# Shaping a minibinder for a DUF3168 domain-containing protein

How do you cover a greasy surface that is interrupted by charges? This site on a DUF3168 domain-containing protein presents tryptophan, phenylalanine and valine side chains among acidic, basic and amide groups. A binder has to shield the first set from water while leaving the second solvated or supplying it with partners.

Target sequence: MSAIVYPRMEVLQSLYELTADITPNRFITTRPNAVGEQMEEFLLIRISQSMDEWGNVCQFSTGQIAVFARDVQGGLENTLMLERMQSAVMGIFGKERVINTPIYTAWEPRLLPGGSDSAGFHSLIIQFRLQIK

Starting 80-residue minibinder: DHPLFRVIDEFMELARRTGNPEMAKKGLKALMNAYGTDPKKFDKNFKKISEKELEKLFKENGISDENIKLLLKVIRKVKQ

Co-folded model of the target and the binder:
Amino acid sequence: MSAIVYPRMEVLQSLYELTADITPNRFITTRPNAVGEQMEEFLLIRISQSMDEWGNVCQFSTGQIAVFARDVQGGLENTLMLERMQSAVMGIFGKERVINTPIYTAWEPRLLPGGSDSAGFHSLIIQFRLQIK
Amino acid sequence: DHPLFRVIDEFMELARRTGNPEMAKKGLKALMNAYGTDPKKFDKNFKKISEKELEKLFKENGISDENIKLLLKVIRKVKQ
């Protein structure tokens, strides 16, 4: 192969499959505009474009798995649900805190603050580094 | 502990600190080409490699003697 190809959808699909046991409510790249009133939680999986600065060495990027939980009474954060979900997402990185596949490595997962949105959810973000092999 | 990831971090910091990203990129590319981009393969090979072998690798990839000294200093830090 003479051209560098960033396997964006293959990486996203891998992360989607790795999170399957956490929740069926998983979305890639685009947050759904309307979630059903029955949905109490979901994941949003995103990866950024390669870091152009270092792209001639290796394709480095970042990824995010945002965990969302529907607010409890009074618009308050559902802290218990967010903690459960962020712990489960951290768990896909295993004890060594690395996802290592034939096409990519994801490492250094960090929990970042999220926020509230206009749809009645609060979020936390698991951000990690990506190296495309 | 993953030497590959530490090498990536340290070479990126070296680029920032020295203002010489081309030297740091050449060094990192040389290491990845020689030892792989997979952490298991890289780390195994990296732990075994001598400084003489690294100096030869960097010379073969067109890195100056002055810059090789900088790269080896960083690699010593990672191996500690």
């Amino acid at each position: 192969m003479s051209a560098i190809v960033y396997p964006r959808m293959e990486v996203l699909q891998s992360l989607y499959e790795l999170t399957a046991d956490i929740t069926p409510n998983r979305f890639i790249t685009t947050r759904p505009n309307a979630v059903g009133e029955q949905m109490e939680e979901f994941l949003l999986i995103r990866i950024s474009q390669s870091m152009d600065e270092w792209g001639n060495v290796c394709q480095f990027s970042t990824g995010q798995i945002a965990v969302f939980a529907r607010d409890v009474q009074g618009g308050l954060e559902n802290t218990l649900m967010l903690e459960r979900m962020q712990s489960a997402v951290m768990g896909i990185f295993g004890k060594e805190r690395v996802i290592n596949t034939p096409i990519y490595t994801a490492w250094e997962p960090r929990l970042l603050p999220g926020g509230s949105d206009s749809a009645g959810f609060h979020s936390l973000i698991i951000q990690f580094r990506l190296q495309i092999k | 502990d993953h030497p590959l990831f530490r090498v990536i971090d340290e070479f990126m910091e070296l680029a920032r600190r020295t203002g010489n990203p081309e030297m740091a990129k050449k060094g990192l590319k040389a290491l990845m080409n020689a030892y792989g981009t997979d952490p298991k393969k890289f780390d195994k090979n990296f732990k075994k490699i001598s400084e003489k072998e690294l100096e030869k690798l960097f010379k073969e990839n067109g890195i100056s003697d002055e810059n090789i000294k900088l790269l080896l200093k960083v690699i010593r830090k990672v191996k500690q």

All structures and binding effects here are model predictions, and experiments might show something different.

Initially, the binder's first helix lays F5 against target V98, T105 and W107, and pairs D9 with target R129. Binder M12 and, from the second helix, K25 and L28 gather around target W54. Each variant makes substitutions in the incumbent, the best binder design so far.

## 1. F5→Y/K29→S

This variant ranks far worse than the starting design. Binder F5 had a largely nonpolar seat on target V98, T105 and W107, while K29 touched target V57 and hydrogen bonded to the backbone of N56. The new hydroxyl may be awkward to bury, or serine too short to reach, but no reliable bound structure emerges to settle it.

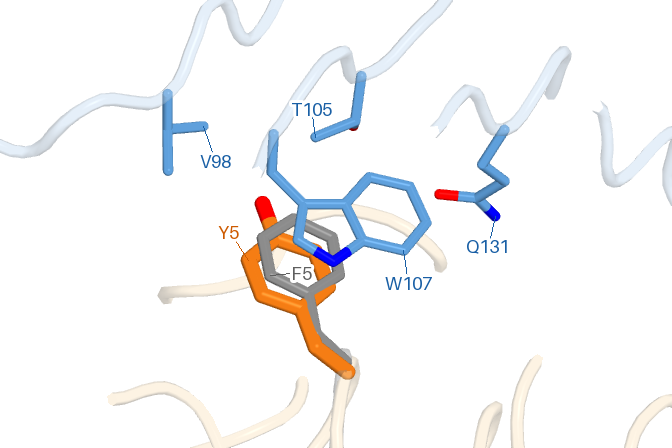
F5→Y beside target V98, T105 and W107, with the old side chain gray, the new one orange and target residues blue. Each close-up shows one of several predicted models, with close polar atoms joined by dashes; the description keeps to bonds found in a majority of the models.

## 2. M12→K/L28→F

Predicted affinity decreases sharply. Binder M12 and L28 both rested on target W54 and F60, so the pair brings a charge and a rigid ring to the same aromatic patch. Either could disturb the fit, and the new contacts are uncertain.

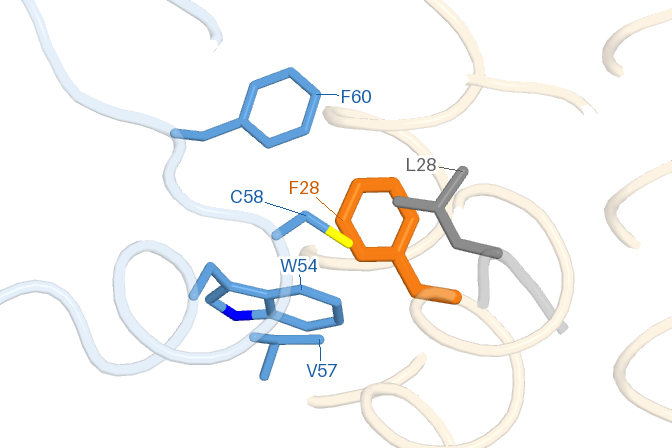
L28→F among target W54, V57, C58 and F60.

## 3. H2→F/M12→K

The result is a poorer predicted binder, and the starting design stays. Binder F2 touches target V98, as histidine did. K12 keeps methionine's contacts with target W54 and F60 and adds a salt bridge to target D52. Elsewhere, however, binder F5 loses target V98 and binder L28 loses target F60, which may outweigh the new charge pair.

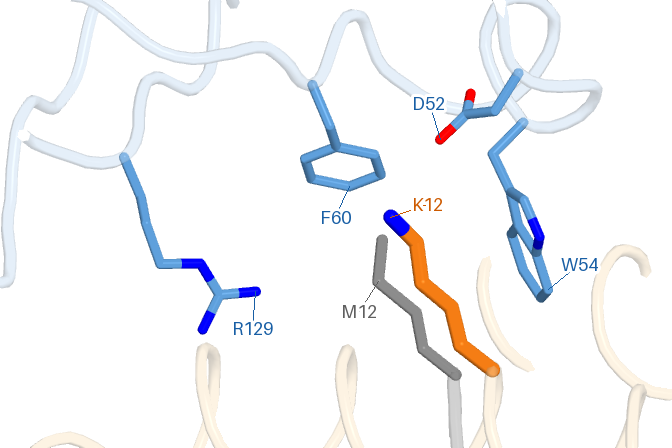
M12→K with target D52, W54, F60 and R129.

## 4. M12→L/K25→L

Together these leucines score far below the incumbent, with no dependable binding geometry. Binder K25 lay along target E53, W54 and V57 and hydrogen bonded to the E53 backbone, which a leucine side chain cannot do. At position 12, branched leucine may also follow the target's rings less easily than flexible methionine.

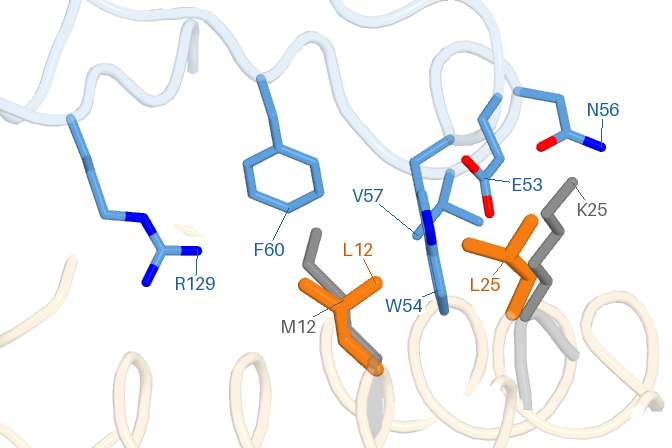
K25→L and M12→L laid onto the earlier design's pose, near target E53, W54, V57 and F60.

## 5. P21→L/L28→F/K40→H

This combination is predicted to be severely damaging, and its placement on the target is unresolved. Binder P21 had no stable contact and K40 only grazed target N100, whereas L28 sat against target W54, V57 and F60. A second large drop involving F28 suggests crowding there, although neither variant tests it alone.

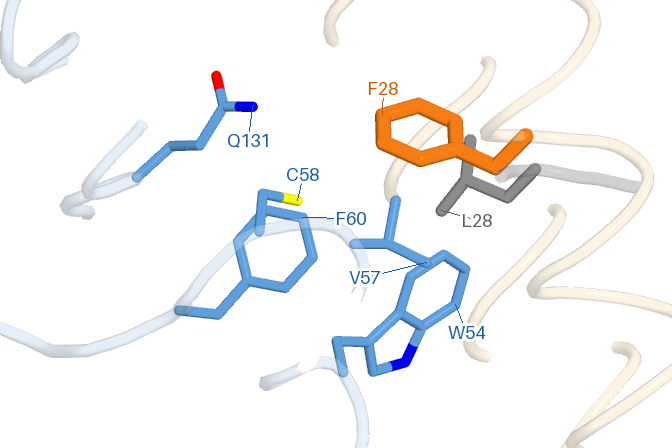
L28→F with target W54, V57, F60 and Q131.

## 6. H2→F/L4→Y

This variant ranks better and becomes the incumbent, carrying both substitutions forward. In the binder's opening loop, F2 extends histidine's contact with target V98 to E96. On the first helix, L4 only brushed target Q131, but Y4 hydrogen bonds to it. Tyrosine's reach and polar tip plausibly suit that amide, though its share of the gain is unknown.

Binder A24 also picks up target W54 and T37 engages target K133, while binder M32 leaves target F60.

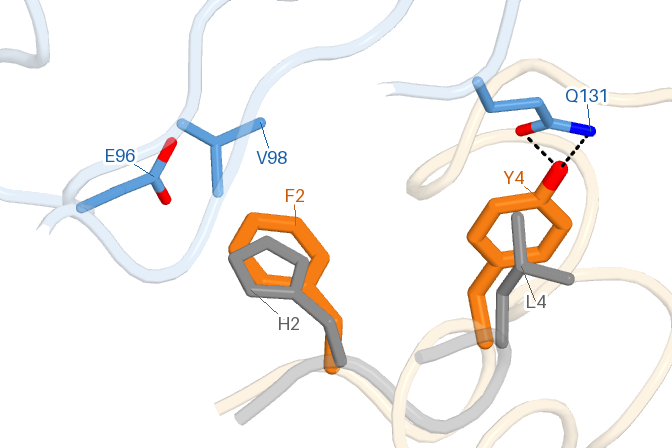
H2→F and L4→Y beside target E96, V98 and Q131.

## 7. A24→M/P39→G

Against the new incumbent, predicted affinity decreases greatly. Binder A24 touched target W54, and P39, in the third helix, rested on target N100. Methionine may need more room than alanine's spot offers, and glycine may loosen a backbone that proline restrained. The modelled complex is too uncertain to check either idea.

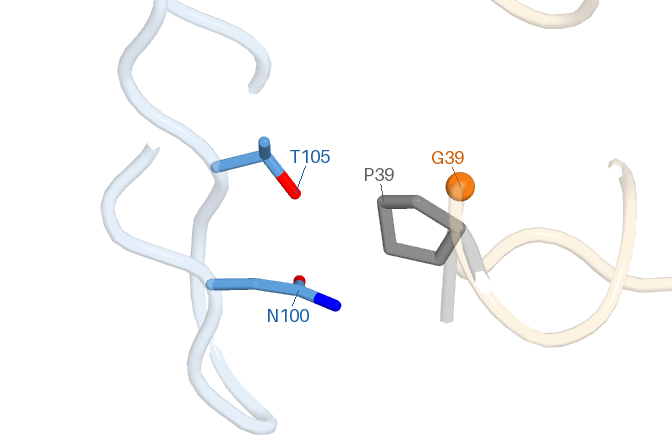
P39→G near target N100 and T105.

## 8. K25→I/M32→V

These substitutions make a much poorer predicted binder with no clear docking position. Isoleucine cannot supply binder K25's hydrogen bond to the target E53 backbone, and valine may fall short of target C58, which M32 reached. Both newcomers also branch at the beta carbon, a shape that tends to suit helices less well.

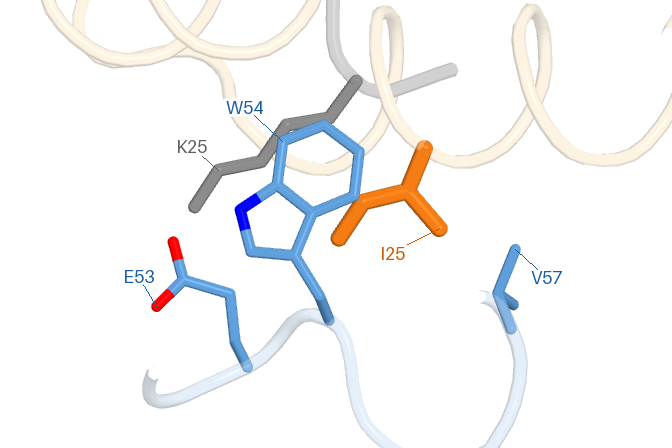
K25→I alongside target E53, W54 and V57.

## 9. F5→H/P39→W

The pair ranks far worse. Histidine puts a smaller, more polar ring where binder F5 covered target V98, T105 and W107, while tryptophan adds considerable bulk where P39 met target N100. Lost nonpolar packing and crowding are both plausible, but the variant cannot be placed reliably.

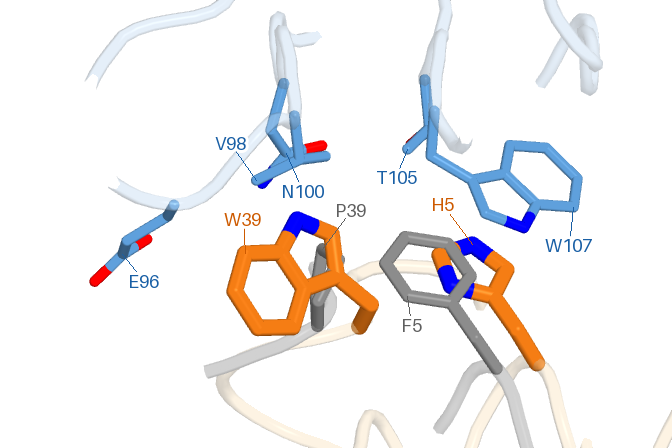
F5→H and P39→W with target V98, N100, T105 and W107.

## 10. M12→K/K40→H

Predicted affinity increases, and both substitutions join the incumbent. Binder K12 lies on target W54 and F60, as methionine did, and forms a salt bridge with target D52: lysine offers a hydrocarbon stem as well as a charged tip. In the third helix, H40 replaces the salt bridge that K40 was making to target E96 with a hydrogen bond.

Both substitutions appeared in earlier losing variants, so their value seems to depend on what accompanies them.

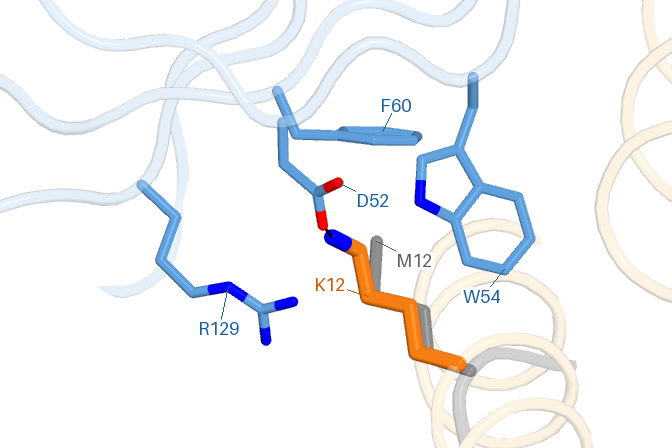
M12→K amid target D52, W54, F60 and R129.

## 11. K12→I/K25→M/H40→K

This variant scores far below the incumbent. Binder I12 keeps target W54 but gives up F60 and the D52 salt bridge. M25 settles on target V57 and F60, leaving W54 and the hydrogen bond to the E53 backbone. K40 regains its salt bridge to target E96, apparently too little to offset the changes around W54.

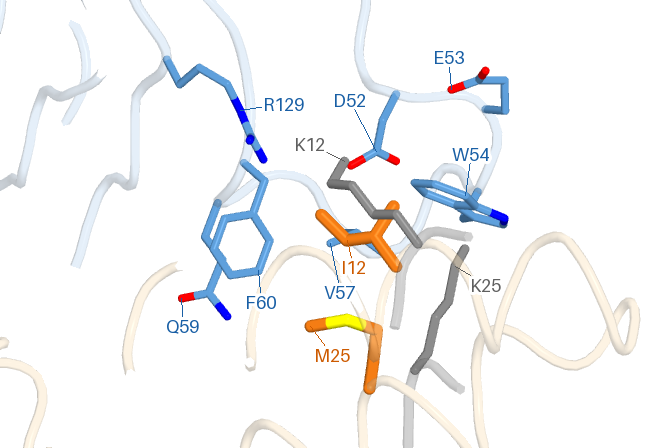
K12→I and K25→M with target D52, E53, W54, V57 and F60.

## 12. F11→M/P21→L/L54→A

The trio is predicted to be advantageous and is carried forward. Binder L21, in the second helix, reaches target E53 and W54, where proline had no lasting contact. M11 preserves phenylalanine's contact with target W54. The binder's own position 54, in the fourth helix, has no steady partner before or after.

Extra coverage by L21 is a reasonable explanation, though it is not isolated. Binder K25 also gains a hydrogen bond to target N56, while K12 loses its salt bridge to target D52 and sits near the like charge of target R129.

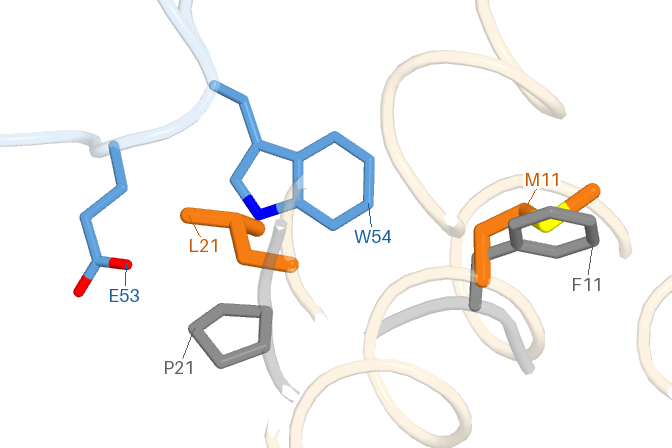
F11→M and P21→L beside target E53 and W54.

## 13. M11→W/L28→Q/K29→H

A much poorer predicted binder results, with no trustworthy bound arrangement. Glutamine brings a polar amide to the spot where binder L28 met target W54, V57 and F60, and burying it could be costly. The rings replacing M11, beside target W54, and K29, beside target V57, may also fit badly.

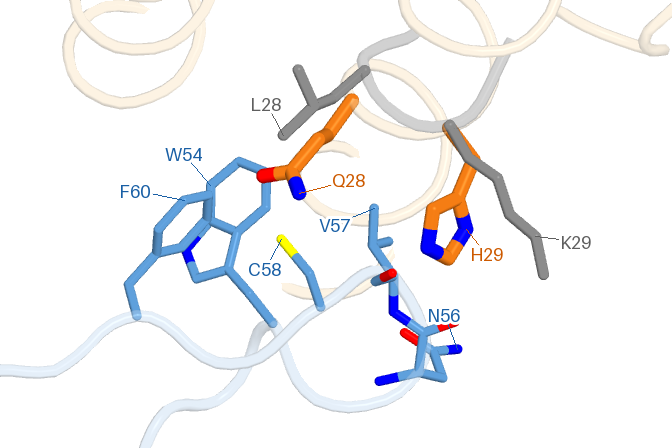
L28→Q and K29→H laid onto the earlier design's pose, near target W54, N56, V57 and F60.

## 14. L21→K/T37→G

This pair ranks far worse, and its contacts are unresolved. Lysine puts a charge where binder L21 leaned on target E53 and W54. Loop residue T37 lay against target K133 and made a backbone hydrogen bond to it. Glycine could in principle keep that bond, but it removes the side chain and may leave the loop too mobile.

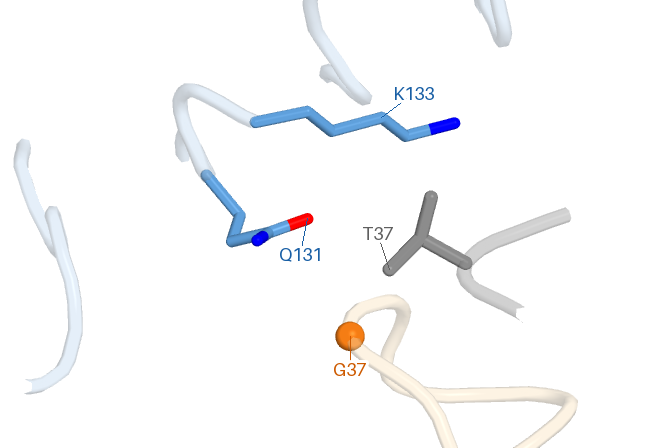
T37→G near target Q131 and K133.

## 15. Y4→I/D9→E

Predicted affinity decreases steeply, and no convincing complex emerges. Isoleucine cannot reproduce binder Y4's hydrogen bond to target Q131. Glutamate keeps the charge that paired D9 with target R129, but its extra carbon may misplace the carboxylate.

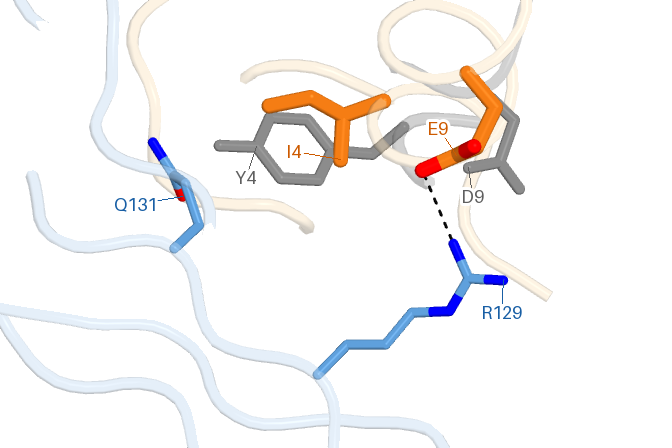
D9→E and Y4→I with target R129 and Q131.

## 16. D9→Q/P39→Y

These substitutions are predicted to be strongly damaging. Neutral Q9 loses the salt bridge to target R129 and finds no stable replacement. Binder Y39 keeps target N100, adds V98 and hydrogen bonds to E96, but binder F2 loses its own contact with target V98. The tyrosine may be competing with F2, and its new contacts do not rescue the pair.

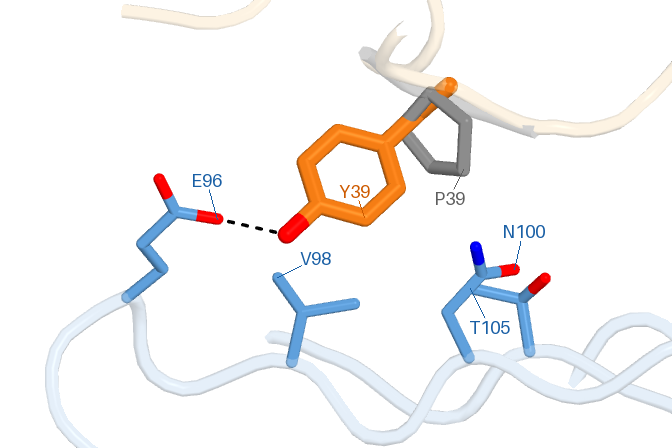
P39→Y among target E96, V98, N100 and T105.

## 17. F5→L/D38→N

The variant scores far below the incumbent. Binder L5 retains target W107 but loses V98 and T105, which phenylalanine's broad ring also covered. In the loop, D38 only skimmed target N100 and K133, and N38 just skims N100. Reduced coverage at position 5 therefore seems the likelier cause.

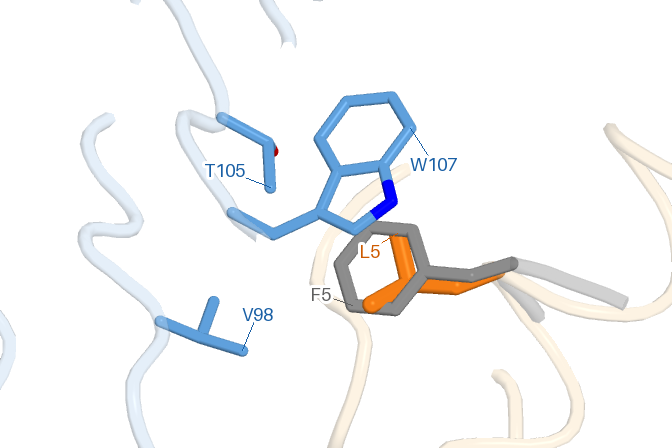
F5→L beside target V98, T105 and W107.

## What this target wants

The best design is variant 12, which ranks far better than the start and carries H2→F/L4→Y/F11→M/M12→K/P21→L/K40→H/L54→A.

Final sequence: DFPYFRVIDEMKELARRTGNLEMAKKGLKALMNAYGTDPHKFDKNFKKISEKEAEKLFKENGISDENIKLLLKVIRKVKQ

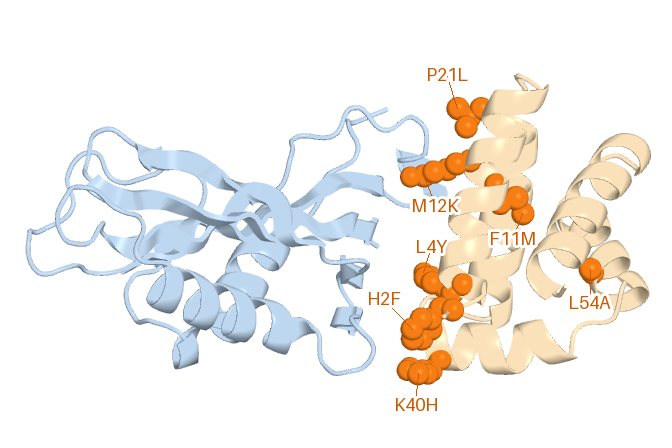
The whole final complex, with the target pale blue, the binder pale orange and side chains that differ from the start as orange spheres.

The predictions favor surrounding target W54 with aliphatic groups from binder M11, K12, L21, A24, K25 and L28, with I8, K12 and L28 also covering target F60. Lysine appears useful where its stem can pack and its tip can stay in polar surroundings, as binder K25 does by bonding to target E53 and N56. A second patch, target V98, T105 and W107, favors phenylalanine at binder position 5, with F2 alongside.

Around these patches, the favored design matches polar partners: binder Y4 with target Q131, D9 with target R129, the T37 backbone with target K133, and H40 with target E96. Compact binder P39 sits on target N100.

The predictions argue against shrinking F5 or making it more polar, placing a ring or an amide at 28, making 25 purely hydrophobic, altering D9, and putting glycine at 37 or 39 or a large ring at 39. Because every variant changes several positions, each warning is an inference, best supported where different replacements point the same way.